# Mutating a nanobody against a Thalassomonas DUF3630 protein

The target is a DUF3630 family protein from Thalassomonas, possibly a single domain of it.

Target sequence: MSQTSPYLPAKLAFPRQQMITLVFNQYWDQEDIEELSGLIFSVLGQASPKNTVTGADREDIHFYWRDRVYMLYFETNSQSCWIEAEMPENTALLAEMFALLAPALS

Starting nanobody, numbered sequentially along the chain: QVQLVESGGGLVQVGGSLRLSCVVSGSVRSLFNMGWYRQAPGKRREMVADINLLGTAIYAGSVKGRFTISRDNAKKTSYLQMNNVKPEDTGVYYCRLRSWGEYWGQGTQVTVSS

Predicted structure:
């Protein structure tokens, strides 16, 4: 069966429990970031985008999830996408986020 | 401007079935979650069902096994199939969309008669 999105399945990793990395199934450009972020926020359920900082080849999305702030980063030149906690003490909470994202998006 | 338009509400007999629809129109960003909430007179609005972009659904315990939520992403539409309805299902049913904002429909009345 076809996936619901051409960008899935993605490859997700949680290297050294410091950040969540996502590699999507096909090339994406800055105009696609809204769709890519939508897949992530849809899976997280209660994720609330807070604001976006947009650069030439980069987009940083700050979002609330379970009363904490995280950053979702996209960088087009390297085709990179990753998630970090805003406050370093919340980095351990990414384990729960990864547990939700990896089964749904992989 | 984003609008959510519910349809399919009305009178239904106990044990019967009804299908609600919600169409999203206007300039809208990615649709993360579509859901249905309900409110009976004198009660809080409560979640009935919610479905994410990948088709994963959650339900209130009181409706599990009887109601089914689905969505058609191409049509920007969600559906609530209500089976084996009970008097306690009576209320105003509201469509909810979570995107970069939160949006609500105006509601559609469902009345379960014995």
């Amino acid at each position: 069966m076809s996936q619901t999105s051409p960008y899935l399945p993605a490859k997700l990793a949680f290297p050294r429990q410091q950040m969540i990395t996502l590699v999507f199934n096909q090339y994406w450009d800055q105009e696609d970031i809204e769709e890519l972020s939508g897949l992530i926020f849809s899976v997280l359920g209660q994720a609330s985008p807070k604001n976006t900082v947009t650069g030439a080849d980069r987009e940083d999305i700050h979002f609330y999830w379970r009363d904490r702030v995280y950053m979702l980063y996209f960088e087009t030149n390297s085709q990179s996408c990753w998630i970090e906690a805003e406050m370093p003490e919340n980095t351990a909470l990414l384990a729960e986020m990864f547990a939700l994202l990896a089964p749904a998006l992989s | 401007q984003v609008q959510l338009v519910e349809s399919g509400g009305g009178l239904v007999q106990v044990g019967g079935s009804l299908r609600l629809s919600c169409v999203v129109s206007g300039s809208v960003r990615s649709l993360f979650n579509m859901g249905w909430y309900r409110q009976a007179p004198g009660k809080r609005r409560e979640m009935v069902a919610d479905i994410n972009l990948l088709g994963t659904a959650i339900y209130a315990g009181s409706v599990k096994g009887r109601f089914t939520i689905s969505r058609d992403n191409a049509k920007k539409t969600s559906y609530l199939q209500m089976n084996n309805v009970k008097p306690e299902d009576t209320g105003v049913y509201y469509c909810r969309l979570r995107s970069w904002g939160e949006y609500w429909g105006q509601g559609t009345q469902v009345t379960v008669s014995s």

All structures and outcomes here were predicted by computer, and none was measured in an assay.

## Round 1: S30H

S30H in the binder was expected to lower affinity sharply relative to the starting design, the first template. S30, in CDR1, had rested against the target's helical E34 and hydrogen-bonded to it through its own backbone. With histidine, no reliable complex could be modelled, perhaps because the ring was too bulky for so close an approach.

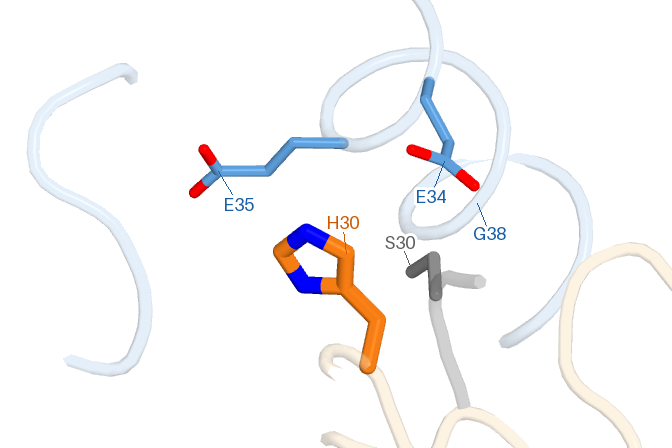
S30H near target E34, E35 and G38, with the old side chain gray, the new one orange and target residues blue. Throughout, dashed lines are the polar contacts of just the one model drawn; the text follows the consensus of the predictions, so the two can differ.

## Round 2: N52L

When N52L was applied, predicted binding went down steeply. N52, in CDR2, had lain against the target's S42, and the leucine variant found no convincing placement. Leucine is similar in size, so the amide's polarity or flat shape may have mattered.

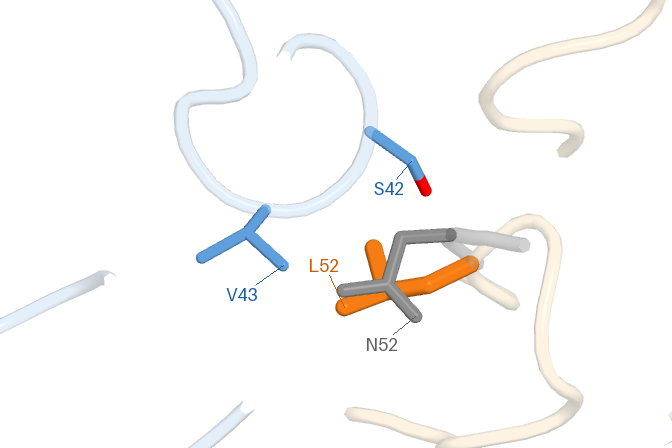
N52L with target S42 and V43.

## Round 3: L54F and R98M

With L54F and R98M applied, modelled binding was greatly reduced. L54, in CDR2, had touched the target's A104, while R98, in CDR3, had met G45 and hydrogen-bonded to the target backbone at F41, G45 and A47. Methionine cannot donate such bonds, but with no trustworthy complex and two mutations, the cause stayed open.

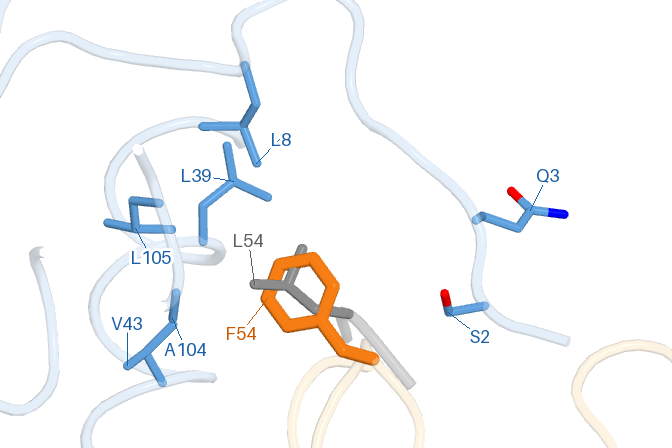
L54F with target residues including L39, V43 and A104.

## Round 4: N52G

Introduced into the binder, N52G gave a predicted affinity that was severely compromised. Glycine removed the side chain that had met the target's S42, and the binding mode became uncertain. Since leucine had also fared badly, the position seemed to need something more specific than filling or clearing space.

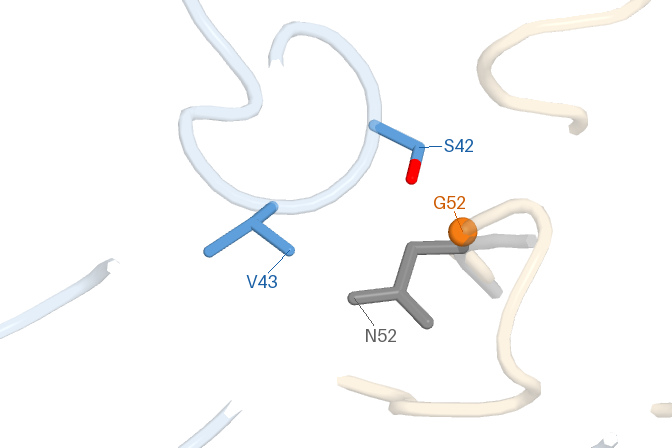
N52G with target S42 and V43.

## Round 5: S30R and R98G

S30R and R98G together were expected to lower affinity heavily, and no dependable complex emerged. Arginine at 30 might have paired with the target's E34, but it was far larger than serine, and glycine at 98 had no side chain to reach the target backbone. Either could have been responsible.

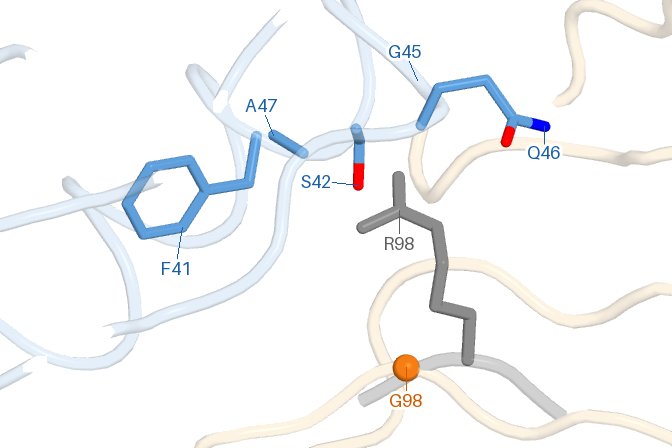
R98G with target F41, S42, G45, Q46 and A47.

## Round 6: N33H

When N33H was applied, computed binding fell a long way. N33, in CDR1, had only grazed the target's F41, S42 and G45, yet histidine left the binder without a credible placement. Such light contacts did not explain the loss, though there may have been little room for a ring.

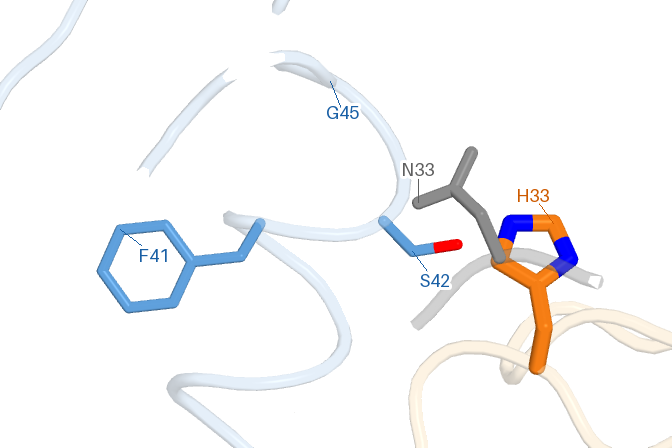
N33H with target F41, S42 and G45.

## Round 7: F32I and I58T

With F32I and I58T applied, predicted binding was much reduced, and the complex could not be modelled reliably. F32, in CDR1, had covered the target's G38, F41, S42 and P49, with its backbone bonded to S42. I58, in CDR2, had made no lasting contact. Losing the aromatic ring was the likelier cause, although it was not tested alone.

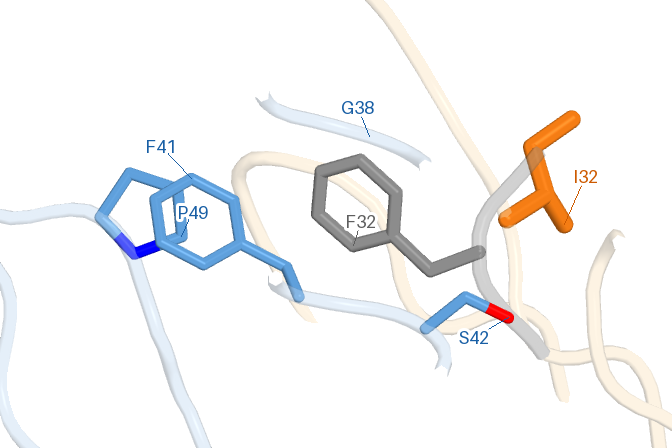
F32I with target G38, F41, S42 and P49.

## Round 8: F32W

Introduced into the binder, F32W gave an improved predicted affinity and became the template. Tryptophan kept the contacts with the target's G38, F41, S42 and P49, along with the backbone bond to S42. Glycine leaves a helix surface open, so the broader ring plausibly covered this patch more fully. Elsewhere, the binder's W100 gained contact and a hydrogen bond with target E34, and the backbone of binder R71 bonded to target Q3.

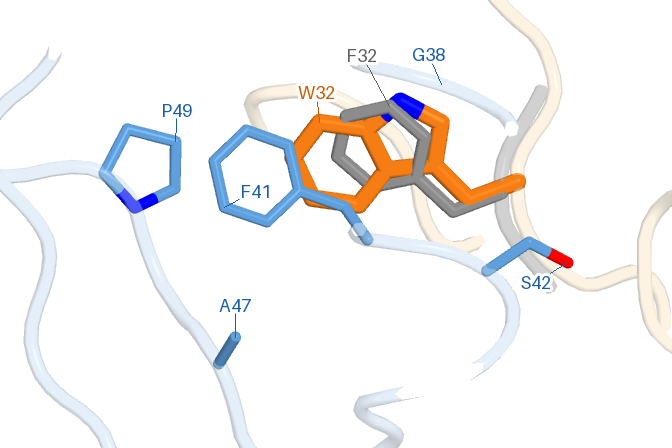
F32W with target G38, F41, S42, A47 and P49.

## Round 9: L53M

L53M was expected to raise affinity and was carried forward. L53, in CDR2, had touched the target's L39 and bonded to S42 through its backbone. Methionine kept both interactions and also lay against G38 and S42, suggesting that a flexible, unbranched chain followed the helix better. The gain came even though the binder's W100 no longer leaned on target E34.

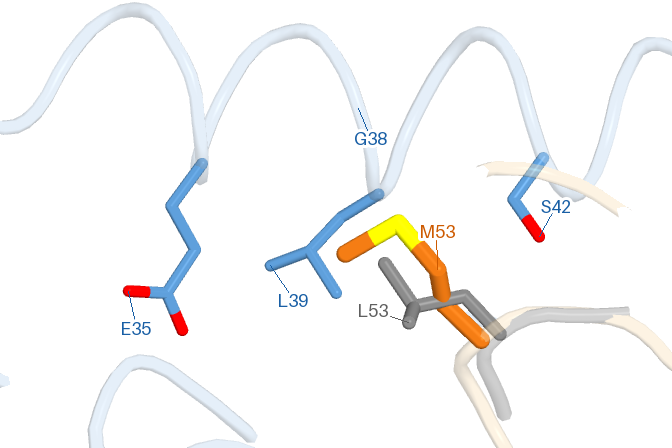
L53M with target E35, G38, L39 and S42.

## Round 10: S30T and R98F

When S30T and R98F were applied, predicted binding went down. Threonine still touched the target's E34 but lost the backbone bond. Phenylalanine reached target P49, giving up arginine's bonds to the backbone of F41, L44, G45 and A47. The binder's N33 and L54 gained contacts with target S42 and V43, respectively, while W32 lost some contact with S42. The missing arginine bonds were a plausible cause, but neither mutation was isolated.

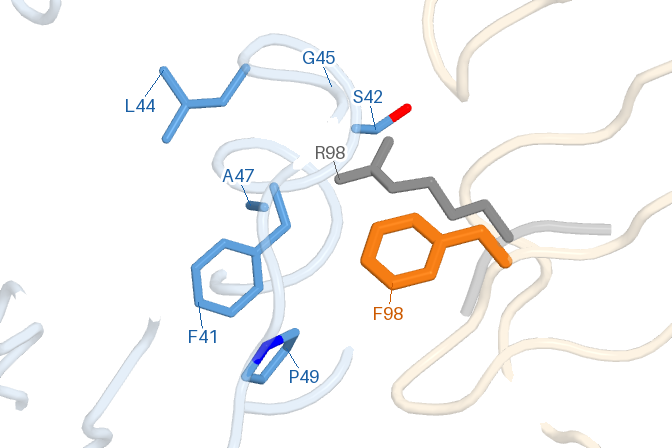
R98F with target F41, S42, L44, G45, A47 and P49.

## Round 11: S30F and L54D

With S30F and L54D applied, modelled binding was drastically reduced, and no clear binding mode remained. Phenylalanine put another ring where serine had met the target's E34, and aspartate put a charge where leucine had met nonpolar A104. Both were plausible liabilities.

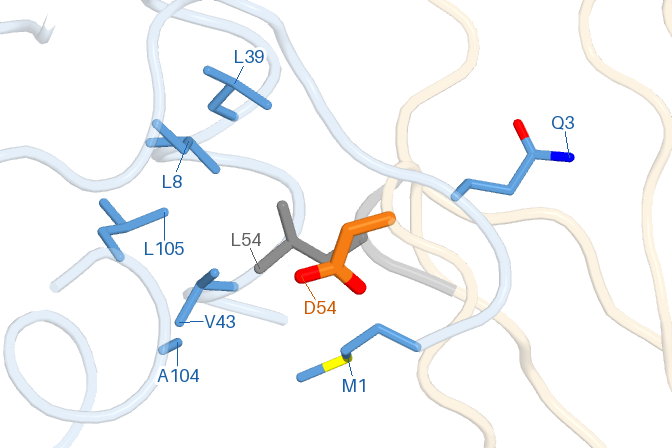
L54D laid onto the earlier design's pose, with target residues including L8, L39, V43, A104 and L105.

## Round 12: S30V

Introduced into the binder, S30V gave a better predicted affinity and joined the template. Valine gave up the backbone bond to the target's E34 but touched both E34 and E35, probably along their hydrocarbon stems. That bond was therefore dispensable, and a compact nonpolar group seemed to fit where histidine had not.

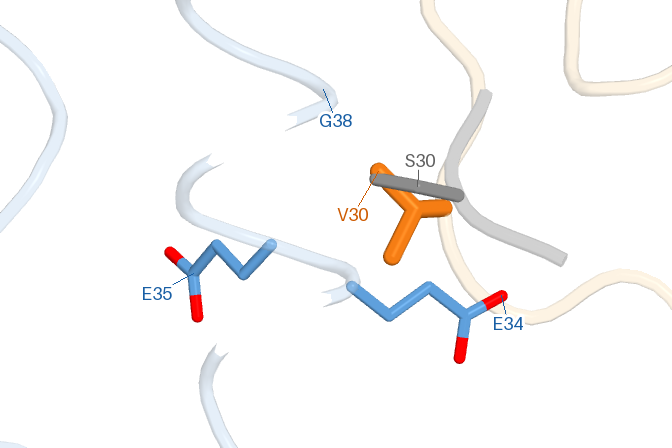
S30V with target E34, E35 and G38.

## Round 13: R98P

R98P was expected to lower affinity greatly. Arginine had touched the target's G45 and bonded to the backbone of F41, L44 and A47, whereas proline made no sustained contact. The binder's W32 lost its bond to target S42, N33 changed how it bonded to S42, and W100 left target I61. Proline may thus have distorted CDR3 as well as removing hydrogen-bond donors.

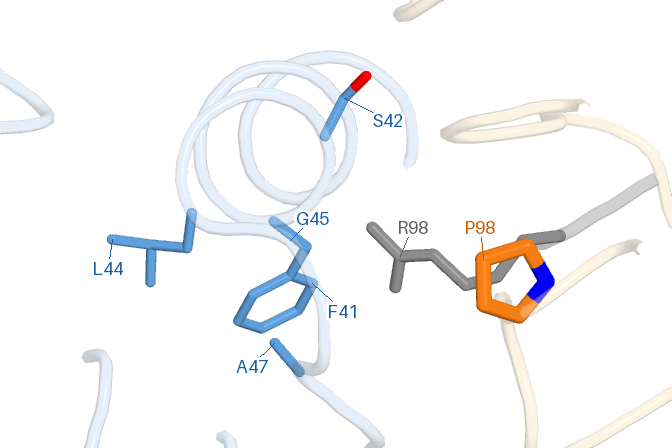
R98P with target F41, S42, L44, G45 and A47.

## Round 14: L54I

When L54I was applied, predicted binding stayed about flat, and the template kept leucine. Isoleucine met the target's A104 just as leucine had, suggesting that nonpolar character mattered more here than the position of the branch.

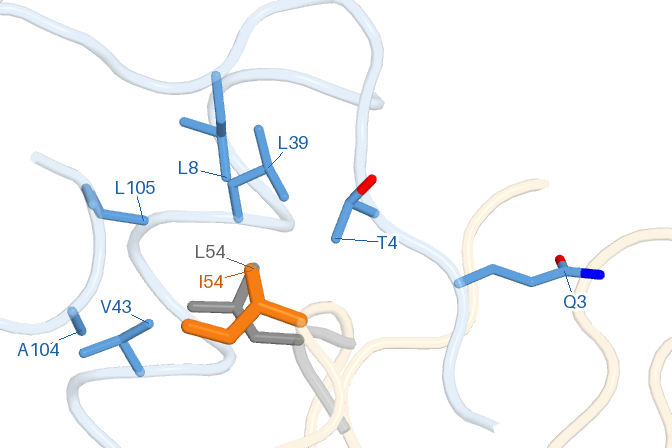
L54I with target residues including L8, L39, V43, A104 and L105.

## Round 15: G55M and R96H

With G55M and R96H applied, modelled binding was enhanced, and both entered the template. G55, in CDR2, had merely brushed the target's M1, whereas methionine lay against Q3. Position 96, in CDR3, had no lasting target contact before or after. The binder's N33 gained contact with target S42 and L54 with target L8, while R98 lost its bond to target F41. Methionine offered the more direct explanation, but an indirect effect of H96 could not be excluded.

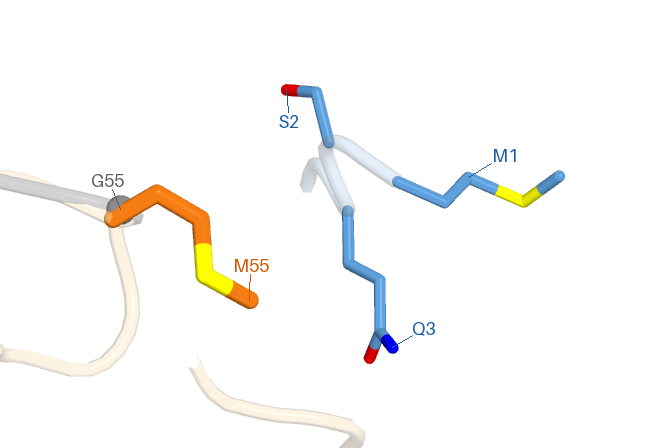
G55M with target M1, S2 and Q3.

## Round 16: N33E and S99D

Introduced together, N33E and S99D gave a predicted affinity that was badly compromised. N33 had rested on the target's S42 and bonded to its backbone, but glutamate only skimmed S42 and G45. In CDR3, aspartate lost serine's faint contact with target P49. The binder's W32 also left P49, and new contacts from L54 and W100 did not compensate. Glutamate cannot normally donate a hydrogen bond to a backbone carbonyl, which may have contributed, though the two mutations were not separated.

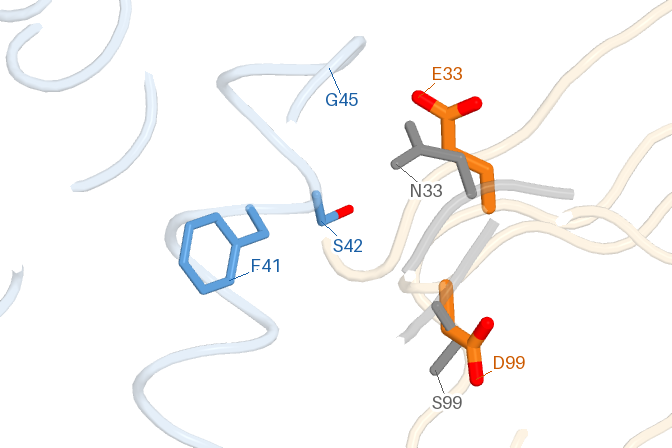
N33E and S99D with target F41, S42 and G45.

## The final design

The best design came from round 15 and carried S30V, F32W, L53M, G55M and R96H. Its interface was modelled with confidence, and it was predicted to bind far better than the start.

Final sequence: QVQLVESGGGLVQVGGSLRLSCVVSGSVRVLWNMGWYRQAPGKRREMVADINMLMTAIYAGSVKGRFTISRDNAKKTSYLQMNNVKPEDTGVYYCHLRSWGEYWGQGTQVTVSS

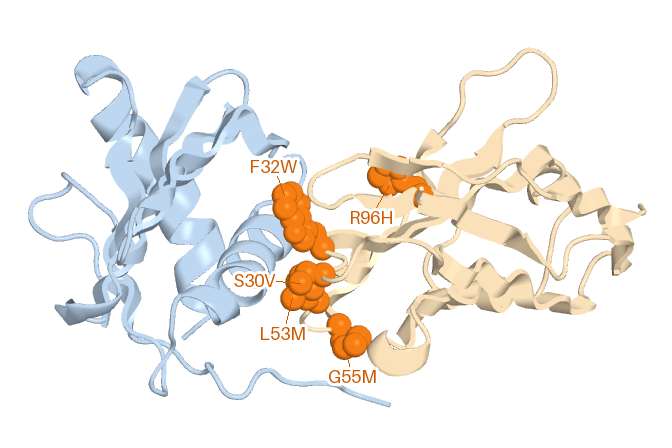
The final complex, with the target pale blue, the binder pale orange and side chains that differ from the start as orange spheres.

## What the target wants from a binder

The predictions favored close coverage of the target's helical surface from E34 to V43, centred on S42. In the binder, that meant a broad aromatic at 32, a flexible methionine at 53, asparagines at 33 and 52, and a compact valine at 30, beside R29 and its salt bridge to target E34.

Around this core, they favored leucine or isoleucine at 54 facing target A104, and M55, tested only with H96, against target Q3. W100, never mutated, met target P49. Arginine remained preferred at 98, since every variant replacing it lost ground, although only proline was tested alone and the final model showed R98 against target Q46 without its earlier backbone bonds.

The clearest things to avoid were histidine at 30 or 33, leucine or glycine at 52, and proline at 98. Other bulky residues at 30, isoleucine at 32, phenylalanine at 54 and acids at 33, 54 or 99 were also suspect, but each was tried only alongside another mutation.